User: The target is an SH3 domain-containing protein from Sphingomonadales, possibly just one domain of it, and the binder is an 89-residue minibinder.

Target: MRSGPGRTYPATWLYVRADLPVRVVDTFKEWRKVEDPSGTQGWFLGTLVSSTRTAIVQGDVPAPMHERAGGGKLLWRAAPGVVGRLSQCQSGWCRFDVHGQAGWVETSRLWGVEQGEVLP

Starting design: QNYIINNSGVDKIPKNATPEQVREILEAMKRQRSRPKYVLKALADTTSLSKKDKKIFLKHVRKIKRSKSKKSYKELKKILKFIEDLEKQ

How does the binder sit?

Expert: All structures and outcomes here are computed predictions, not measurements. The binder grips mainly through its N-terminal stretch. Its Asn2 and Ile4 make backbone hydrogen bonds with target Arg77, while the Ile4 side chain nestles among target Met65, Trp76, Val82 and Val98. Binder residues 11 to 15 run alongside target residues 11 to 17, pairing backbones, with salt bridges from binder Asp11 to target Arg17 and binder Lys12 to target Asp36. Each mutant is built on and compared with the best design so far, the reference.

User: Could the binder edits p.Lys15Ile + p.Lys30Ile give a tighter hold on the target?

Expert: Yes, a tighter hold is predicted, and this mutant becomes the reference. Binder Ile15 keeps lysine's contacts with target Ala11 and Thr12 and adds Trp13, plausibly a good partner for a nonpolar side chain. Binder Asn6 also replaces Asn7 against target Arg17 and Gly81. Helical position 30 stays off the interface, but neither edit is isolated.

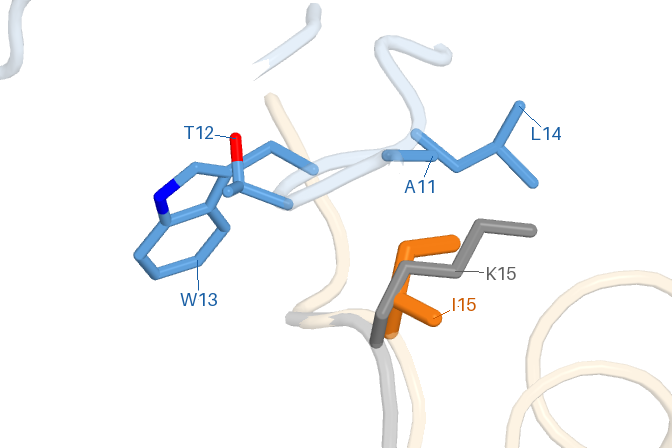
Binder p.Lys15Ile near target Ala11, Thr12 and Trp13, with the old side chain gray, the new one orange and target residues blue. Here and below, any dashes link polar atoms that lie close in one sampled model; the discussion ignores those that don't recur across predictions.

User: Does p.Tyr3Phe + p.Thr46Asp make a weaker binder?

Expert: Yes, weaker in the prediction. Binder Phe3 lies against target Pro62 and Arg77 as tyrosine does, and position 46 still only grazes target Leu14. A charge near that leucine may be unwelcome, though the contacts show no clear cause.

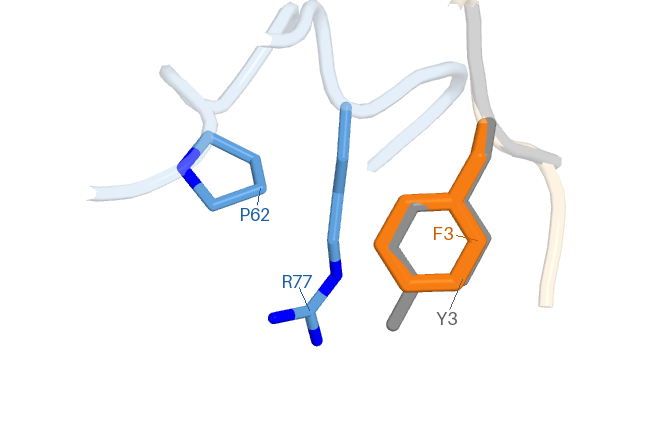
Binder p.Tyr3Phe beside target Pro62 and Arg77.

User: Does p.Asp11Glu + p.Ile15Phe disrupt association?

Expert: Yes, predicted association is disrupted. Yet binder Glu11 retains the backbone bonds and the salt bridge to target Arg17, and Phe15 adds contact with target Leu14. The longer acid or the bulkier ring may fit less comfortably; the contacts don't settle it.

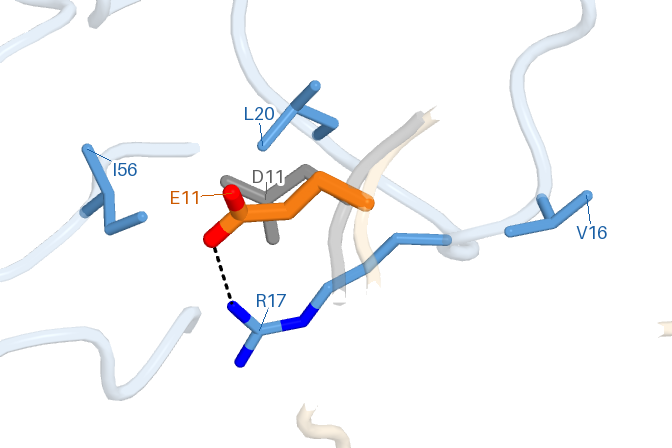
Binder p.Asp11Glu with target Val16, Arg17 and Leu20.

User: Following p.Tyr3Gln + p.Asp11Arg, how does the binder compare?

Expert: It is predicted to bind far worse than the reference. Binder Arg11 finds target Asp19, but puts positive charge beside target Arg17, losing both the salt bridge and the backbone bond there. Binder Gln3 leaves target Pro62 and takes over Asn2's contacts, while Ile4 loses its backbone bond to target Ala79. Repulsion and slipped pairing could both contribute.

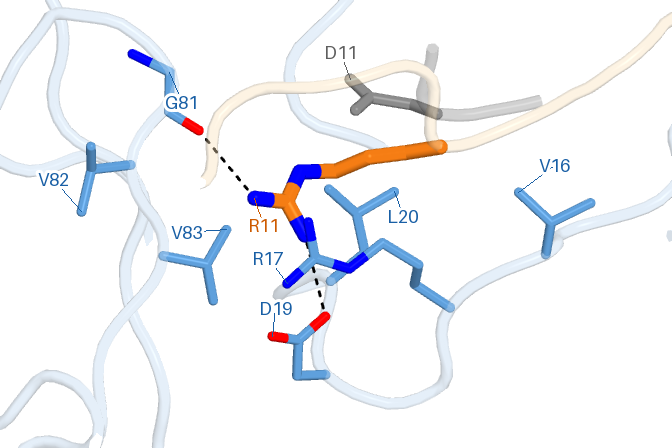
Binder p.Asp11Arg among target Arg17, Asp19 and Leu20.

User: Could p.Ile13Glu tighten the hold?

Expert: No, the predicted hold is much looser, and the mutant cannot be placed reliably. In the reference, binder Ile13 pairs its backbone with target Leu14 and rests against Val16. A carboxylate is probably costly on this nonpolar patch, and glutamate also favors strands less than isoleucine does.

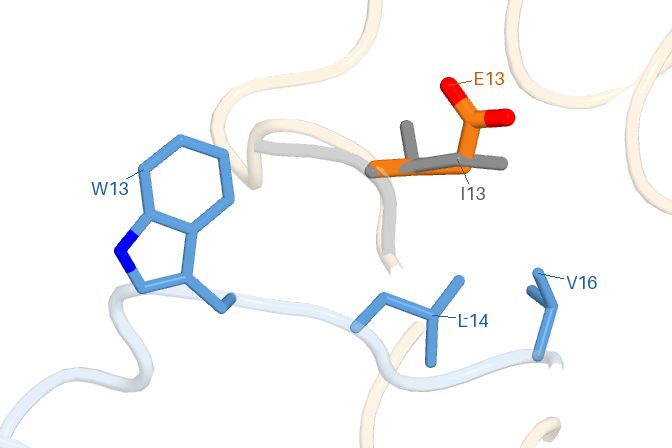
Binder p.Ile13Glu near target Trp13, Leu14 and Val16.

User: Does p.Thr47Ser weaken binding?

Expert: No, stronger binding is predicted, so Ser47 joins the reference. Neither residue at this loop position keeps contact with the target. Binder Ile13 shifts from target Val16 to Leu14, but that also happens in the weaker p.Tyr3Phe + p.Thr46Asp mutant, so the gain is unexplained.

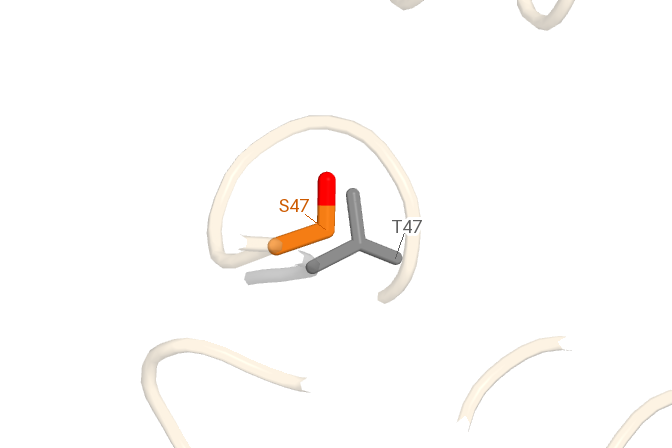
Binder p.Thr47Ser, with no target residue near enough to draw.

User: Is association disrupted by p.Lys12Arg + p.Pro14Asp?

Expert: Yes, severely in the prediction, leaving no trustworthy bound arrangement. In the reference, binder Lys12 lies along target Trp13 and Tyr15 and reaches Asp36, Ser38 and Thr40, while binder Pro14 rests on Trp13. Arginine may alter that polar fit, and aspartate would put charge against an aromatic ring.

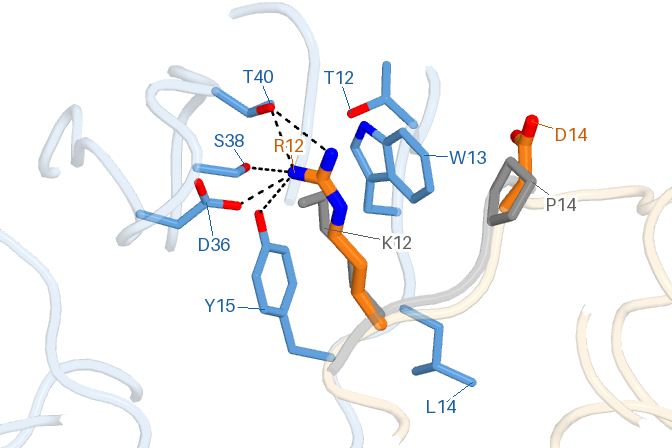
Binder p.Lys12Arg + p.Pro14Asp near target Trp13, Tyr15 and Asp36.

User: How does binding compare after p.Ile4Val + p.Ile15Phe?

Expert: It is predicted to be comparable, so the reference stays. Binder Val4 keeps its backbone bonds but no longer reaches target Met65, Ala78 or Val82, while Phe15 again adds target Leu14. The effects may be small or may cancel. This also hints that Glu11 causes the earlier loss alongside Phe15.

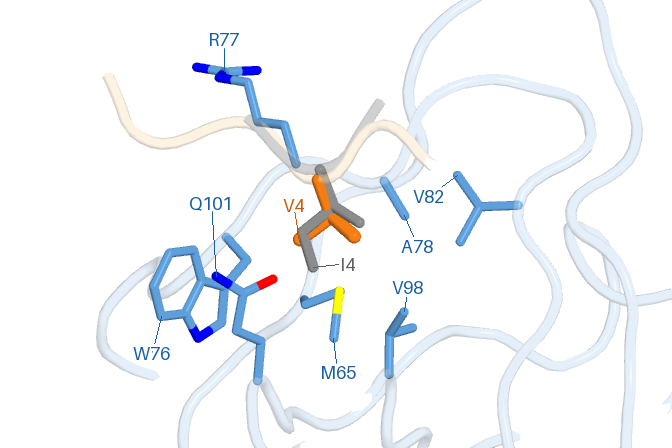
Binder p.Ile4Val among target Met65, Trp76, Val82 and Val98.

User: Could p.Ile4Leu + p.Ile13Lys give a firmer grip?

Expert: No, the predicted grip is far looser, with no dependable placement. Binder Lys13 would bring charge beside target Leu14, echoing the glutamate result. Leucine's different branching might also misfit the pocket that holds binder Ile4, but the two effects can't be separated.

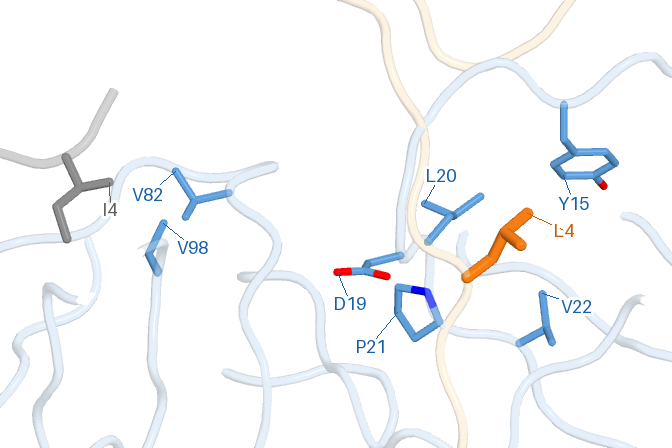
Binder p.Ile4Leu, laid onto the earlier design's pose, with target Leu20, Val82 and Val98.

User: Does p.Gln32Ser + p.Tyr38Ser make a weaker binder?

Expert: No, a stronger one is predicted, and both edits enter the reference. Both sit in binder helices. Position 32 stays clear of the target, and position 38 gives up tyrosine's hydrogen bond to the backbone of target Val16. That bond appears dispensable, but no new contact explains the improvement.

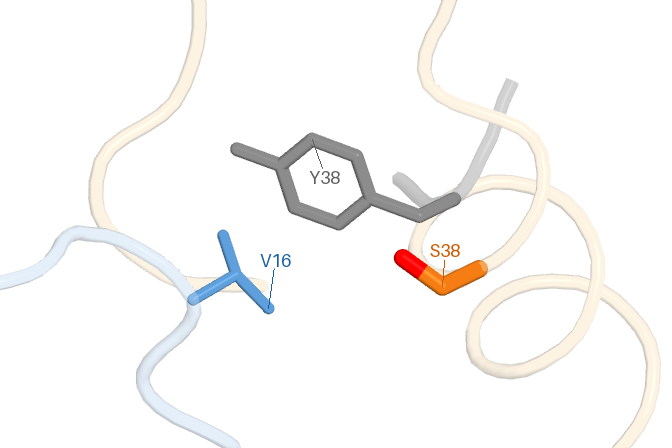
Binder p.Tyr38Ser near target Val16.

User: Does p.Ile4Ala + p.Pro14Phe disrupt association?

Expert: Yes, the predicted disruption is large, and the bound position becomes uncertain. Binder Ala4 would leave the pocket around target Trp76 and Val98 mostly empty, while Phe14 might crowd target Trp13. Either could be responsible.

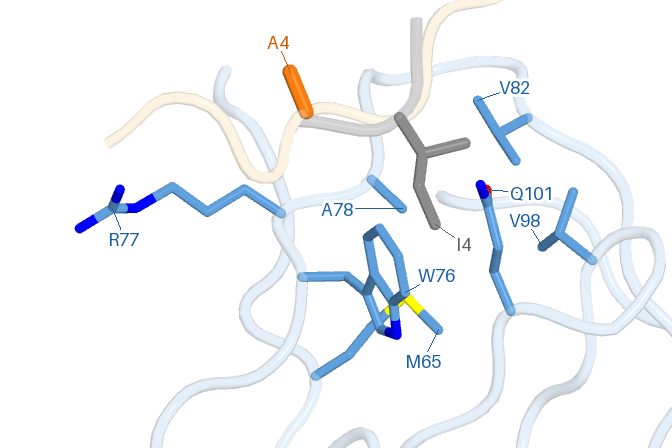
Binder p.Ile4Ala among target Met65, Trp76, Val82 and Val98.

User: Where does p.Thr46Asn + p.Lys68Arg leave the binder?

Expert: It is expected to bind comparably, and neither edit is kept. Binder Asn46 just brushes target Leu14, which threonine no longer reliably touches, and position 68 keeps its positive charge in a loop off the interface.

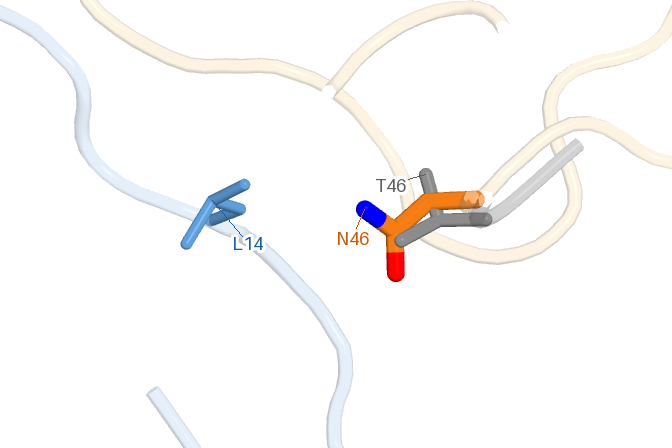
Binder p.Thr46Asn near target Leu14.

User: Could p.Ala28Glu + p.Arg33Gly tighten the hold?

Expert: No, the predicted hold stays similar. Binder Lys12 gains a hydrogen bond to target Thr40, but neither edited position, in the first helix and the following loop, engages the target.

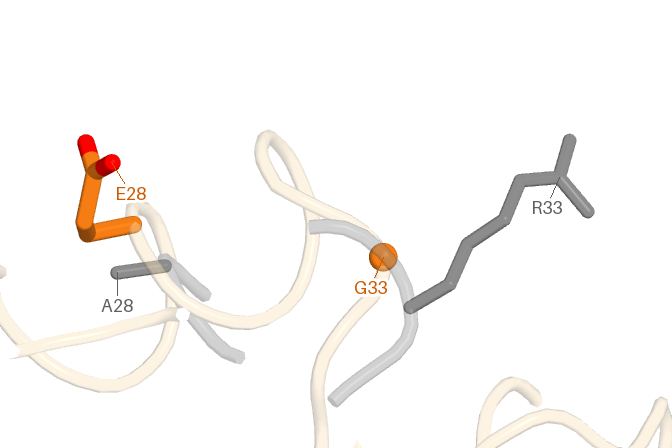
Binder p.Ala28Glu + p.Arg33Gly, with no target residue within drawing range.

User: Does p.Thr46Asn alone weaken binding?

Expert: No, predicted binding is essentially unchanged. Binder Asn46 again only skims target Leu14. A neutral amide seems acceptable here, so if aspartate contributes to the earlier loss, its charge is a plausible reason.

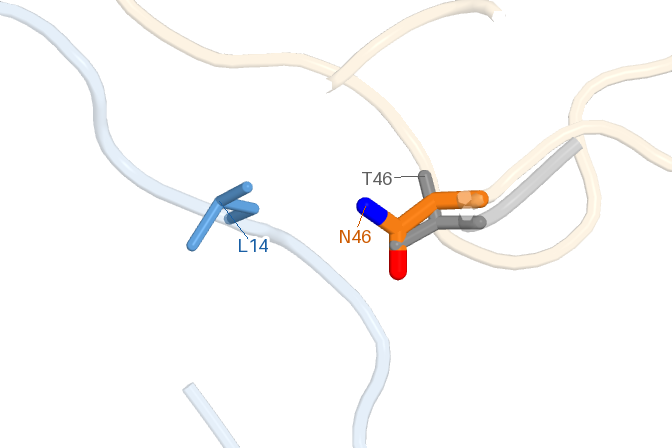
Binder p.Thr46Asn alone, beside target Leu14.

User: Does p.Asn6Glu + p.Lys12Arg disrupt association?

Expert: Yes, association is predicted to suffer. Binder Glu6 loses asparagine's hydrogen bond to target Arg17 and its contact with Gly81. Binder Arg12 keeps the salt bridge to target Asp36, but hydrogen-bonds to target Thr40 instead of Ser38. Binder Tyr3 also slips into Asn2's place, so there are several possible causes.

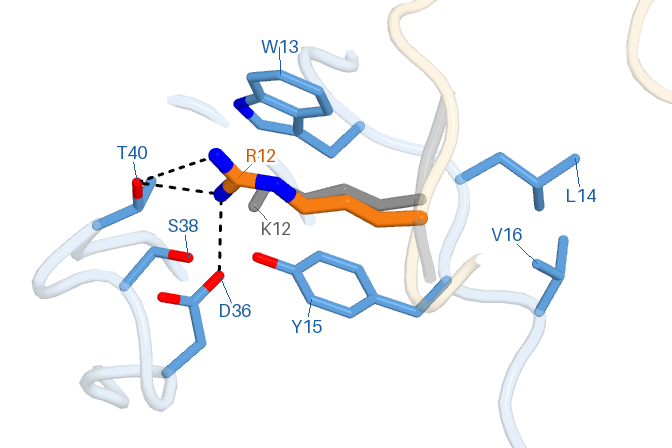
Binder p.Lys12Arg among target Trp13, Tyr15, Asp36, Ser38 and Thr40.

User: Following p.Lys68Arg alone, how does the binder compare?

Expert: Its predicted binding is about level with the reference. Neither lysine nor arginine in this binder loop makes lasting contact with the target.

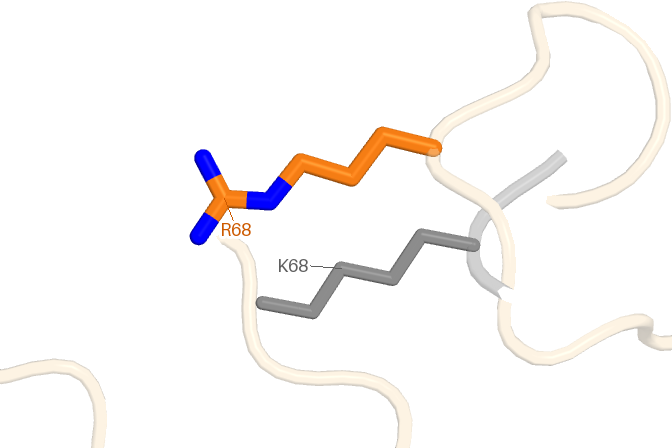
Binder p.Lys68Arg, with no target residue close enough to show.

User: Could p.Asn6Glu + p.Pro14Ala give a tighter hold?

Expert: No, a looser hold is predicted. Binder Ala14 still meets target Trp13, but Glu6 forms no salt bridge with target Arg17, and binder Ser8 and Asp11 stop leaning on that arginine. Both Glu6 mutants fare worse, which suggests that this loop prefers asparagine, although the edit never appears alone.

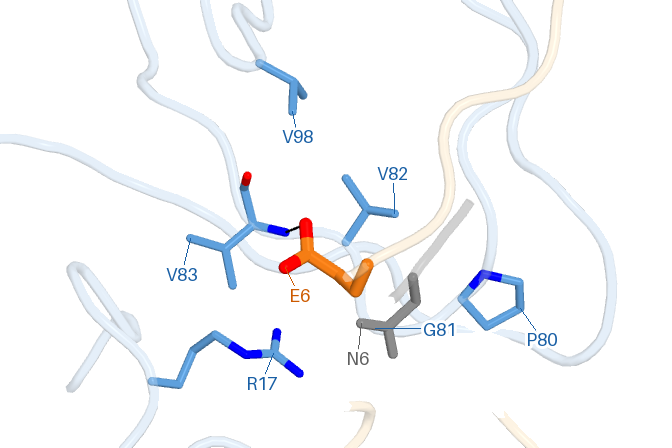
Binder p.Asn6Glu near target Arg17, Gly81, Val82 and Val98.

User: Does p.Asn2Gln + p.Tyr3Phe make a weaker binder?

Expert: No, predicted binding is about the same. Binder Gln2 keeps the backbone bond to target Arg77, Phe3 still lies against target Pro62, and binder Asn7 takes over from Asn6 at target Arg17. Tyrosine's hydroxyl looks unnecessary, which points toward Asp46 in the earlier Phe3 mutant.

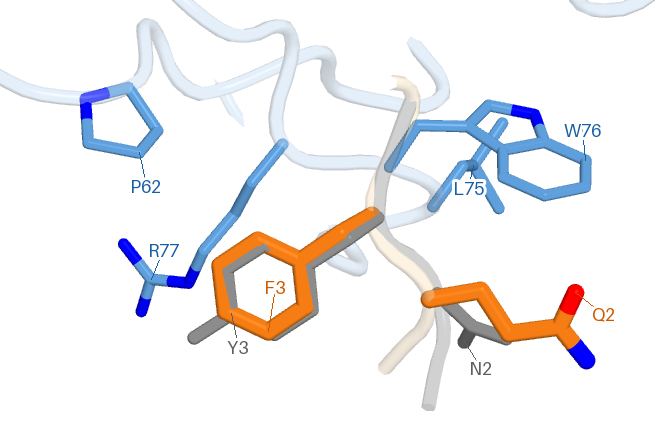
Binder p.Asn2Gln + p.Tyr3Phe beside target Pro62, Trp76 and Arg77.

User: Does p.Arg33Gly alone disrupt association?

Expert: No, predicted association is unaffected, and the reference stands. This binder loop position is off the interface with either residue.

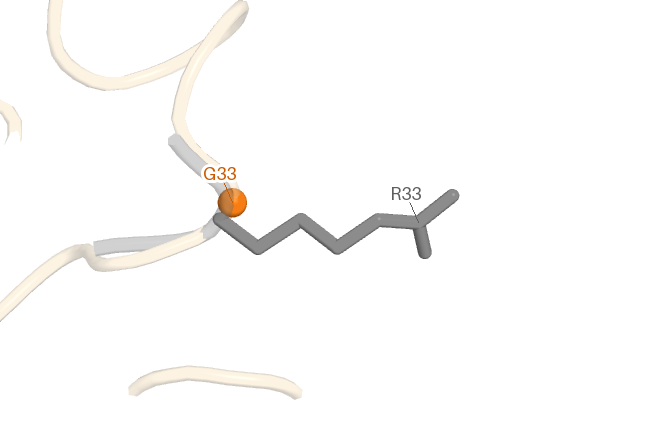
Binder p.Arg33Gly, with no target residue near enough to draw.

User: Which design comes out best overall?

Expert: The one carrying p.Lys15Ile + p.Lys30Ile + p.Gln32Ser + p.Tyr38Ser + p.Thr47Ser. It is predicted to bind far better than the start, with a confidently modelled interface. Of its new residues, only Ile15 steadily contacts the target.

Final design: QNYIINNSGVDKIPINATPEQVREILEAMIRSRSRPKSVLKALADTSSLSKKDKKIFLKHVRKIKRSKSKKSYKELKKILKFIEDLEKQ

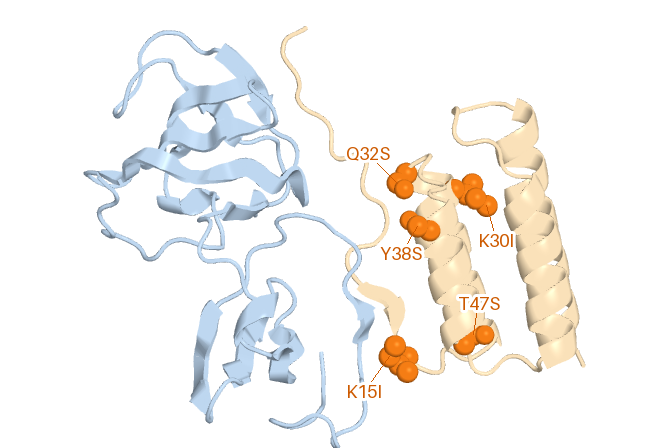
The whole final complex, with the target pale blue, the binder pale orange and side chains that differ from the start as orange spheres.

User: What does this target want from a binder?

Expert: The predictions favor an extended N-terminal segment that pairs backbones with two target strands. At the first, they favor an aromatic ring at binder position 3, against target Pro62 and Arg77, and a branched nonpolar residue at 4, isoleucine or perhaps valine, in the Trp76 and Val98 pocket.

At the second, they favor binder Asp11 facing target Arg17, with Asn6 nearby, and Lys12 reaching target Asp36. Nonpolar residues suit the rest: binder Ile13 by target Leu14 and Val16, then Pro14 and Ile15 by target Trp13. Serines at binder positions 32, 38 and 47 accompany predicted gains that the contacts don't explain.

The clearest thing to avoid is charge at binder position 13, especially glutamate. With less certainty, because the edits come in pairs, the predictions also disfavor alanine or leucine at 4, glutamate at 6, arginine or glutamate at 11, arginine at 12, replacing Pro14, glutamine at 3 and aspartate at 46.